# Mutating an antibody Fv against a thiamine biosynthesis protein

Target, thiamine biosynthesis protein from Propionibacterium freudenreichii: MKVIINGEATQVDADTVAALVSQRTGRALAPDGTPADGGRLGLAVALNDEVVLRRNWHATPLTEGATIEIVTATQGG

Starting Fv, numbered sequentially along each chain: VH: QVQLVQSGAEVKKPGSSVKVSCKASGGFRLNGVFILSWVRQAPGQGLEWMGGIVPILDAANYAQKFQGRVTITADESTSTAYMELSSLRSEDTAVYYCARFRGYSGMDVWGQGTTVTVSS VL: DIQMTQSPSSVSTSVGDRVTITCRASQDISKKLAWYQQKPGKAPKLLIYDASSLQSGVPSRFSGSGSGTDFTLTISTLQPEDFATYYCQQYYSSSPTFGGGTKVDIK

Predicted complex (target, then binder):
């Protein structure tokens, strides 16, 4: 499916926010969006201009043409 | 209208600290997905990035030049961010701005600026 | 840090002139570059992001181009309100940096 991530048109093989985050980070996620390995994830997601809280990533579907914003804990500006 | 509103001008002595506030208003809150950056400008000089925070993650990062002297925090409950600069010197005299940075679209909302004057 | 070198540092020009400002990055920054306009006593205003994308509400006489290390801001037909200082800024790295600025003054 084609989506817009951080302003760039991107082809993704993910149907939920959780699947997208798991693929981009290489981390398996528990149903509440925490990393299964017990570490910290350090990112925030918005879908179509609305924040998707980590606990809701698993239940939040992606749709064709969705706009997705991702920021990480290491970004300064 | 989306706004960032900063605290008023300050006059400080060398060796002291200053804490500048930056409040999101006008339908804008600090619980979104963005970086809130702090940028200063000395008189007659250019723009200098100091650091930023991702408020929803409570994650701050600093320019190397300011590491150890600057602390950036955010309080989501009041939609207010803070920048504290310690061990002030005369060369810290500047206008200090906060700005929203959406990662891919530049700094699109700027506070009005806060003048900090450091003099003996 | 990625250094941004802006030129010229100033230009004296007239209403109606074409103005070209350049910005060079010390490494490849792709298109992760923004341009700002600043008037005395005011906060900067975003003009261009992603090297060439015009911010909403910015007049079409402003345009940006470039990728990699070399970038250009062009004002096709300078207006009286365009006398200001212009800054480029990279956001490719986690530590964004600004160019030194270009002051566009009346001749």
């Amino acid at each position: 499916m084609k989506v817009i991530i951080n302003g760039e048109a991107t082809q993704v093989d993910a149907d939920t926010v959780a699947a997208l985050v798991s693929q981009r980070t290489g981390r398996a996620l528990a149903p509440d969006g925490t990393p299964a390995d017990g570490g910290r994830l350090g990112l925030a997601v918005a879908l179509n201009d609305e924040v998707v809280l980590r606990r809701n990533w698993h239940a939040t579907p992606l749709t064709e043409g969705a706009t997705i914003e991702i920021v990480t804990a290491t970004q300064g500006g | 209208q989306v706004q960032l509103v900063q605290s008023g001008a300050e006059v400080k002595k060398p060796g002291s600290s200053v804490k500048v506030s930056c409040k999101a208003s006008g339908g804008f809150r600090l619980n979104g997905v963005f970086i809130l950056s702090w940028v200063r400008q000395a008189p007659g000089q250019g723009l200098e990035w100091m650091g930023g925070i991702v408020p929803i993650l409570d994650a701050a990062n600093y320019a190397q030049k300011f590491q150890g002297r600057v602390t950036i925090t955010a309080d989501e409950s009041t939609s207010t961010a803070y920048m504290e600069l310690s061990s002030l010197r005369s060369e810290d005299t500047a206008v200090y701005y906060c700005a929203r940075f959406r990662g891919y679209s530049g700094m699109d909302v700027w506070g009005q600026g806060t003048t900090v004057t450091v003099s003996s | 840090d990625i250094q941004m070198t802006q030129s010229p540092s100033s230009v004296s020009t007239s209403v109606g002139d074409r103005v070209t400002i350049t910005c060079r990055a010390s490494q490849d920054i792709s298109k992760k570059l923004a341009w700002y306009q600043q008037k005395p006593g005011k906060a900067p205003k975003l003009l261009i992001y992603d090297a060439s994308s015009l911010q909403s509400g910015v007049p079409s006489r402003f345009s940006g181009s470039g990728s990699g290390t070399d970038f250009t801001l062009t004002i096709s037909t300078l207006q009286p309100e365009d006398f200001a200082t212009y800054y480029c800024q990279q956001y490719y790295s986690s530590s964004p940096t600004f160019g030194g600025g270009t002051k566009v003054d009346i001749k």

Every structure and outcome here is a computed view of the interface, not a laboratory measurement.

## Heavy-chain Tyr104→His and light-chain Pro96→Leu

What do a smaller ring and a leucine in place of proline change?

Computed binding stays about level, so the starting Fv remains the working design. Like tyrosine, histidine touches target Asn6 and hydrogen-bonds to Glu69, though it misses Gly7. Leucine keeps proline's contact with target Gly77, while heavy-chain Trp49 loses its hydrogen bond to target Gly76.

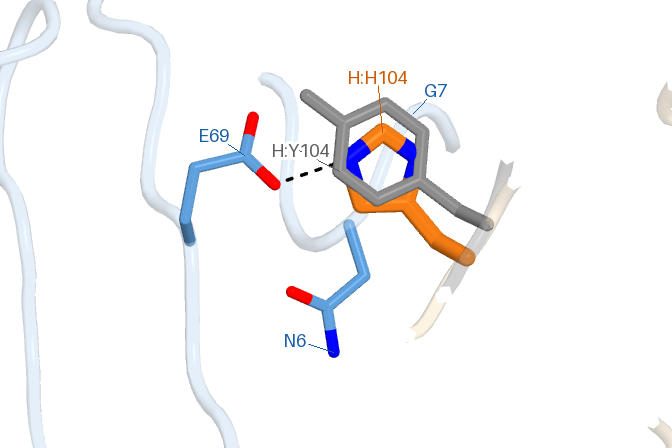
Heavy-chain Tyr104→His, old side chain gray and new orange, with target Asn6, Gly7 and Glu69 in blue. Here and below, any dashes link polar atoms that lie close in one sampled model; the discussion ignores those that don't recur across predictions.

## Heavy-chain Val33→Met and Val54→Asp

Can one valine grow longer and another take a charge?

The variant scores far below the working design, with no reliable pose predicted. Val33 had rested on target strand residues Ala44, Val45, Ala46, Glu69 and Val71, while Val54 only grazed Val71, Thr72 and Gln75. Crowding by methionine or a poorly solvated aspartate could be responsible.

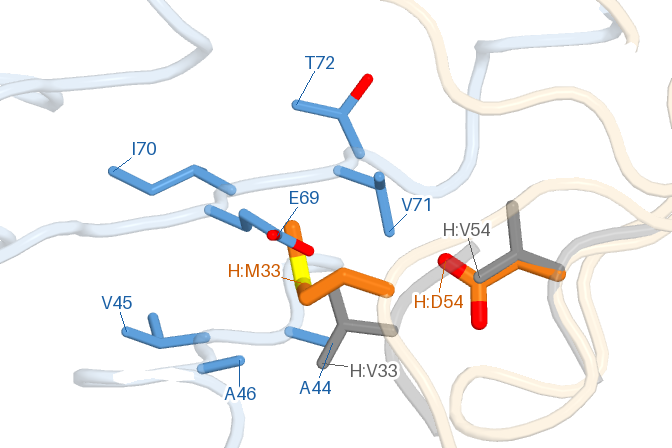
Heavy-chain Val33→Met and Val54→Asp laid onto the earlier pose, near target Ala44 to Ala46 and Glu69 to Thr72.

## Heavy-chain Ile35→Val and Tyr104→Asn

What happens when both side chains shrink?

Computed binding goes down. Asparagine keeps target Asn6 but loses Gly7 and the hydrogen bond to Glu69. Valine gives up isoleucine's contacts with the target's C-terminal tail, Gln75 to Gly77, and heavy-chain Trp49 releases target Gly76. Either mutation could account for the decline.

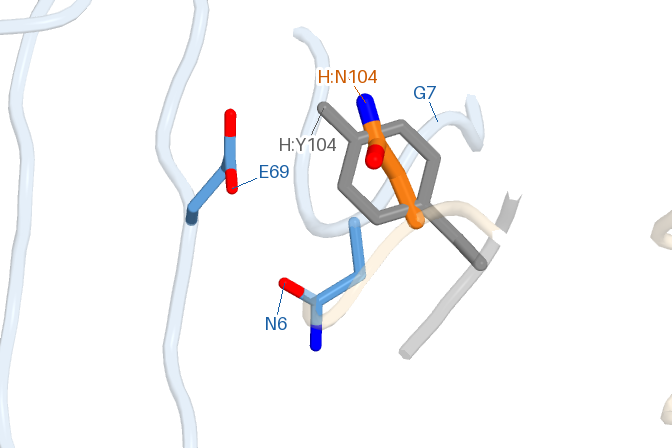
Heavy-chain Tyr104→Asn beside target Asn6, Gly7 and Glu69.

## Heavy-chain Phe101→Leu and Arg102→Asn

How does CDR-H3 fare without this ring and this charge?

The pair is predicted to impair binding. Phe101 had touched target Gly77, and Arg102 had formed salt bridges with target Asp49 and Glu69. Neither replacement holds a lasting contact, and the pose moves. A short, neutral asparagine cannot reproduce those charge pairs, though the lost ring may matter too.

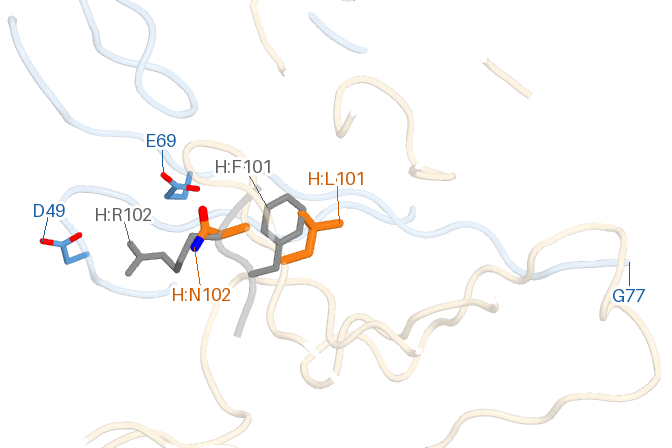
Heavy-chain Phe101→Leu and Arg102→Asn with target Asp49, Glu69 and Gly77.

## Heavy-chain Gly103→Asn and light-chain Ser94→Asp

What comes of adding an amide and a carboxylate?

This variant comes out ahead in the prediction and becomes the working design. Light-chain Asp94 retains serine's backbone hydrogen bond with target Gly76, adds a hydrogen bond to Thr74, and lies against Thr74 and Gln75. A carboxylate is a natural partner for a threonine hydroxyl. Heavy-chain Asn103 makes no persistent contact here, but replacing a flexible glycine could also contribute.

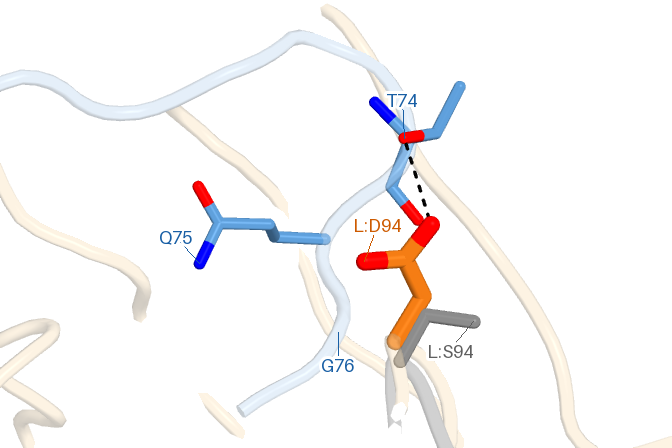
Light-chain Ser94→Asp with target Thr74, Gln75 and Gly76.

## Heavy-chain Tyr104→Ser and light-chain Ser95→Leu

What if one loop loses bulk while another gains it?

Computed binding goes up, and both mutations are carried forward. By now, heavy-chain Tyr104 only leaned on target Asn6 and Glu69. Serine keeps Asn6 and hydrogen-bonds to Glu69 through both backbone and side chain, perhaps because its small size lets the loop approach. Light-chain Leu95 finds no regular partner. The pose shifts, and heavy-chain Ile35 leaves the target's tail.

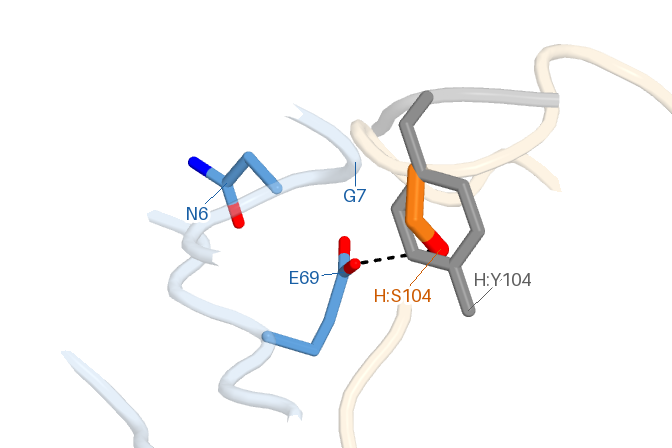
Heavy-chain Tyr104→Ser near target Asn6, Gly7 and Glu69.

## Heavy-chain Ile35→Leu and Ala59→Val

Do two modest hydrophobic swaps matter?

Together they are computed to be unfavorable. Leucine only brushes target Val71, where isoleucine had settled, while valine keeps target Ala73 and adds Gln75. Nearby, heavy-chain Ala60 and Asn61 lose hydrogen bonds to the target backbone, suggesting that the branched valine displaces its neighbors.

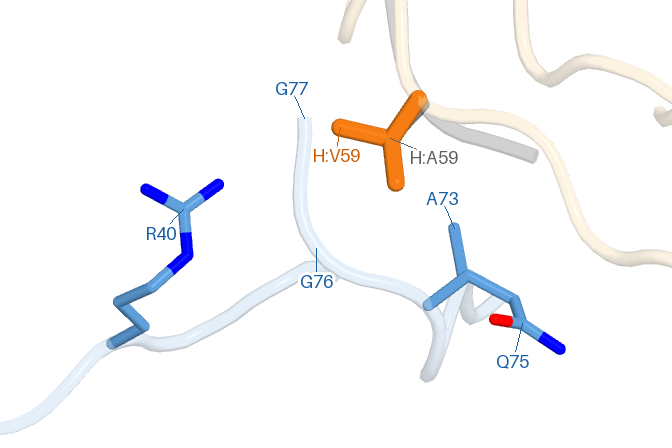
Heavy-chain Ala59→Val with target Arg40, Ala73 and Gln75 to Gly77.

## Heavy-chain Val33→Tyr and light-chain Lys32→Arg

How are an aromatic ring and a different basic group received?

The variant falls far behind in the prediction. Tyrosine hydrogen-bonds to target Asp49 but abandons Ala44, Val45, Val51 and Val71, a nonpolar patch that compact valine seems to fit better. Arginine preserves lysine's hydrogen bond to the target Asn6 backbone, making tyrosine the likelier cause.

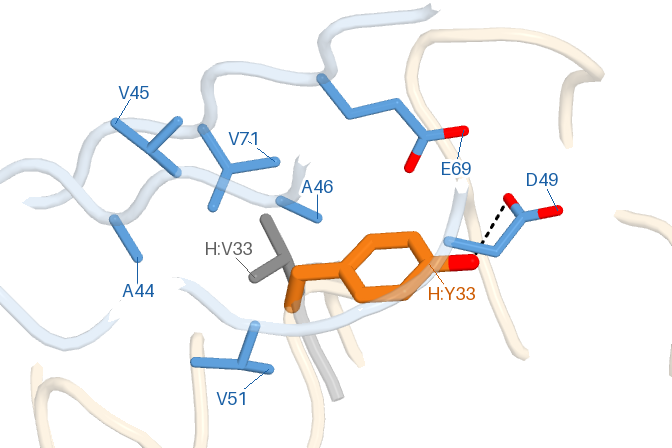
Heavy-chain Val33→Tyr among target Ala44 to Ala46, Asp49, Val51, Glu69 and Val71.

## Heavy-chain Leu57→His and Asn103→Leu

What follows when these positions trade polar and nonpolar character?

Computed binding goes down sharply. In the working design's current pose, Asn103 hydrogen-bonds to the backbone of target Ile70, which a leucine side chain cannot do. Histidine adds hydrogen bonds to the target backbone at Leu43 and Ala44 but loses Gly42. Heavy-chain Ala59, Ala60 and Asn61 also shed contacts.

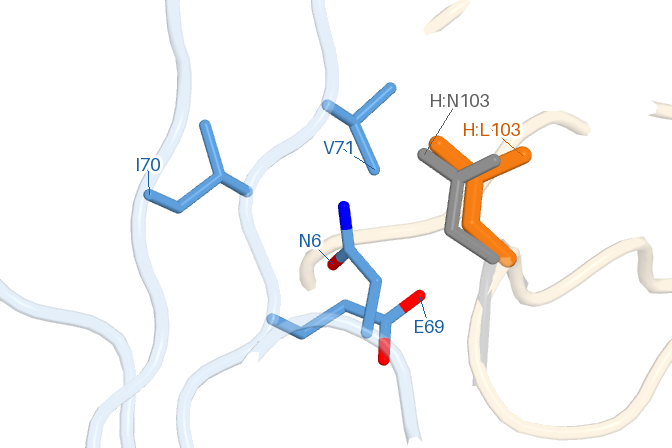
Heavy-chain Asn103→Leu with target Asn6, Glu69, Ile70 and Val71.

## Heavy-chain Val54→Leu and Ser104→His

Is there room for larger residues at both sites?

This pair scores far below the working design. Leucine adds target Ala44 to valine's contacts with Val71 and Ala73, while heavy-chain Leu57 loses that same Ala44. Histidine keeps all of serine's interactions. The contacts do not explain so large a drop.

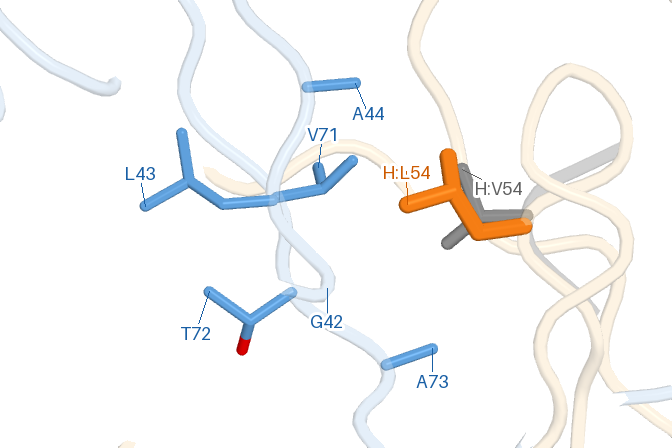
Heavy-chain Val54→Leu with target Gly42 to Ala44 and Val71 to Ala73.

## Heavy-chain Phe34→Leu and Asn103→Leu

What does leucine do at these two positions?

It is predicted to impair binding severely. Phe34 had only skimmed target Val71. In a shifted pose, Leu34 spreads over the nonpolar patch, while heavy-chain Val33 loses target Ala44, Val45 and Ala46. Leu103 again forfeits the hydrogen bond to target Ile70. The new contacts apparently fail to compensate for the old ones.

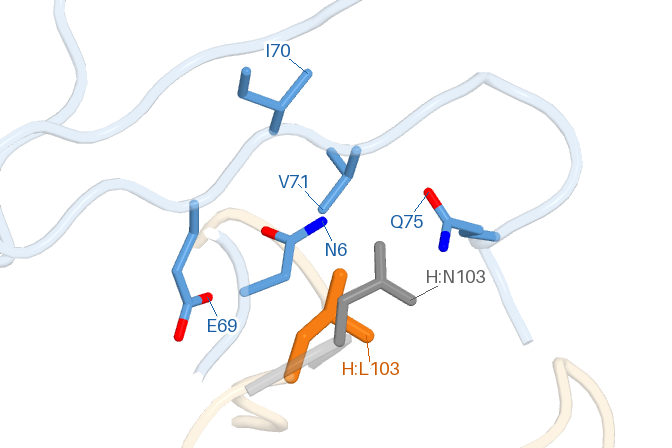
Heavy-chain Asn103→Leu beside target Asn6, Glu69 to Val71 and Gln75.

## Heavy-chain Ala59→Ser and Asn103→Arg

How do a new hydroxyl and a long, charged side chain perform?

They come out behind in the prediction. Serine gains a hydrogen bond to the target Thr74 backbone, but arginine loses the one to Ile70, and several nonpolar contacts disappear elsewhere. Since arginine can donate hydrogen bonds, asparagine's length may matter as well as its polarity.

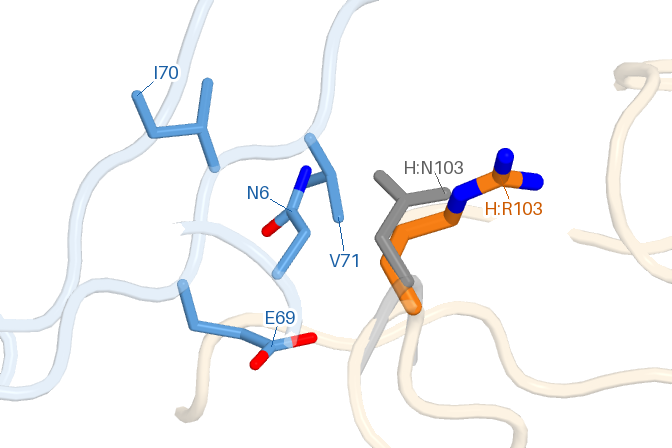
Heavy-chain Asn103→Arg with target Asn6, Glu69, Ile70 and Val71.

## Heavy-chain Leu57→Asn and Asn61→Val

What if CDR-H2 gains an amide at one site and loses one at another?

The exchange is computed to be unfavorable. Asn57 hydrogen-bonds to the target Leu43 backbone but gives up leucine's packing along Gly42 to Ala44. Val61 still touches target Ala73, yet without an amide it loses the hydrogen bonds to the backbone of Thr72 and Thr74.

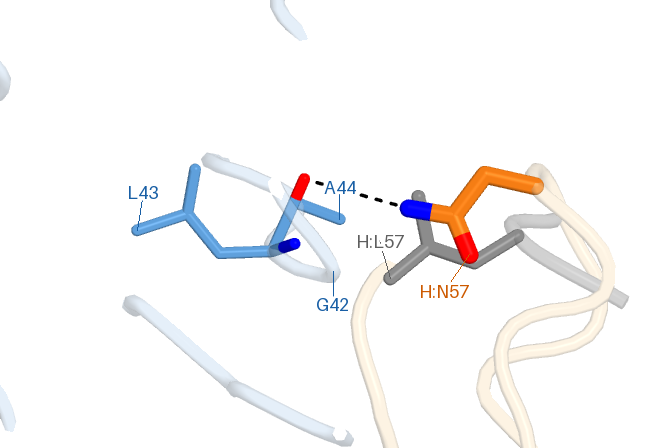
Heavy-chain Leu57→Asn near target Gly42, Leu43 and Ala44.

## Heavy-chain Leu57→Gln and Arg102→Tyr

Where does a longer amide, paired with tyrosine, lead?

The variant scores below the working design. Glutamine keeps target Leu43 and Ala44 and hydrogen-bonds to Arg54 and the Leu43 backbone. Tyrosine rests against target Glu69, which arginine by now hardly reached. Contacts from heavy-chain position 57 to target Gly42 and from heavy-chain Val54 to target Ala73 vanish, but these losses offer no clear explanation.

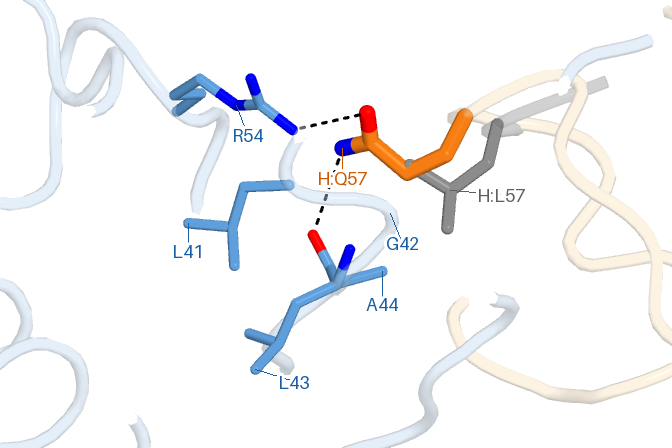
Heavy-chain Leu57→Gln with target Leu41 to Ala44 and Arg54.

## Heavy-chain Ile35→Val and light-chain Pro96→Ser

How does this valine behave with a different partner mutation?

The pair is predicted to improve binding and joins the working design. The pose shifts, and heavy-chain position 35 trades target Val71 for Gly76 and Gly77. Heavy-chain Ser37 and Trp49 regain hydrogen bonds to the target Gly76 backbone, while light-chain Ser96 makes a faint contact with target Gly77, which proline no longer held. Ile35→Val scored below the starting Fv when paired with heavy-chain Tyr104→Asn, so either context matters or the partner mutations drive these outcomes.

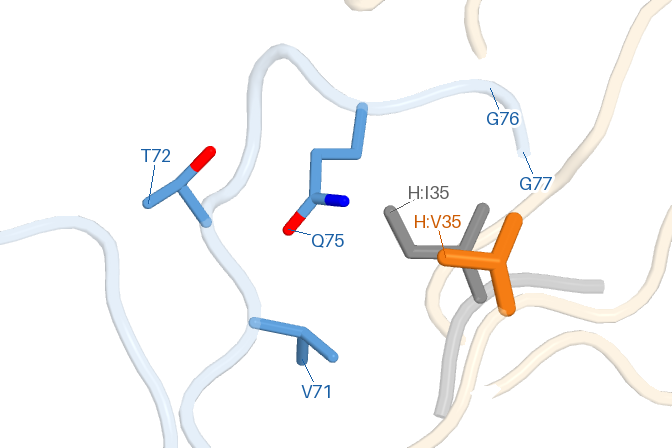
Heavy-chain Ile35→Val with target Val71, Thr72 and Gln75 to Gly77.

## Heavy-chain Leu57→Tyr and Ala59→Val

What does extra bulk in CDR-H2 do?

Computed binding goes down steeply, and the working design stays unchanged. Tyrosine reaches target Arg54 but leaves Thr72 and Ala73, while valine adds target Gly42. As the pose moves, heavy-chain Val35 and Ser37 lose their hold on the target's terminal glycines. The added bulk may lever the binder away from the tail.

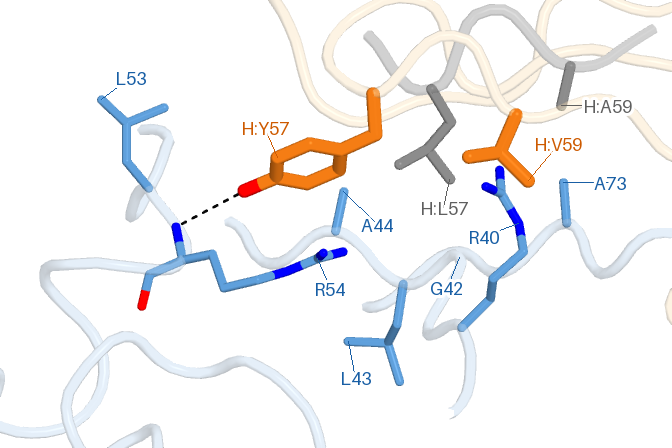
Heavy-chain Leu57→Tyr and Ala59→Val with target Gly42 to Ala44, Arg54 and Ala73.

## The resulting design and what this target wants

The best design carries heavy-chain Ile35→Val, Gly103→Asn and Tyr104→Ser with light-chain Ser94→Asp, Ser95→Leu and Pro96→Ser. It scores far above the starting Fv, and its interface is predicted with confidence.

Its sequence: VH: QVQLVQSGAEVKKPGSSVKVSCKASGGFRLNGVFVLSWVRQAPGQGLEWMGGIVPILDAANYAQKFQGRVTITADESTSTAYMELSSLRSEDTAVYYCARFRNSSGMDVWGQGTTVTVSS VL: DIQMTQSPSSVSTSVGDRVTITCRASQDISKKLAWYQQKPGKAPKLLIYDASSLQSGVPSRFSGSGSGTDFTLTISTLQPEDFATYYCQQYYSDLSTFGGGTKVDIK

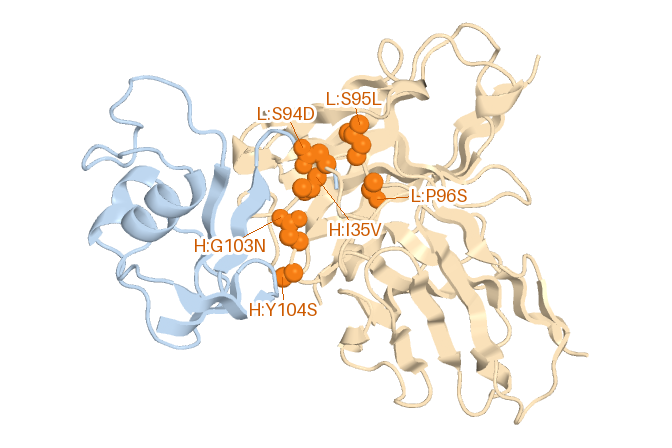
The whole final complex, target pale blue and binder pale orange, with side chains that differ from the start as orange spheres.

The predictions favor compact hydrophobic side chains against the target's strands. Heavy-chain Val33 covers the patch around target Ala44, Ala46 and Val71, and heavy-chain Leu57 spans target Leu43, Ala44, Thr72 and Ala73, with a small alanine nearby at heavy-chain position 59.

Beside target Asn6, Glu69 and Ile70, they favor short polar residues that hydrogen-bond through both backbone and side chain, as heavy-chain Asn103 and Ser104 do.

The target's tail ends in glycines and so offers mainly backbone. The favored design supplies hydrogen bonds from heavy-chain Ser37, Trp49 and Asn61 and light-chain Gln89 and Asp94, with heavy-chain Val35 and Phe101 providing nonpolar walls.

The predictions argue against enlarging heavy-chain positions 33, 54 and 59, putting polar or aromatic residues at 57, or replacing the asparagines at 61 and 103. Because the mutations came in pairs, each single-position preference is an inference. Across the variants, a new hydrogen bond often failed to raise computed binding when existing packing was lost along with it.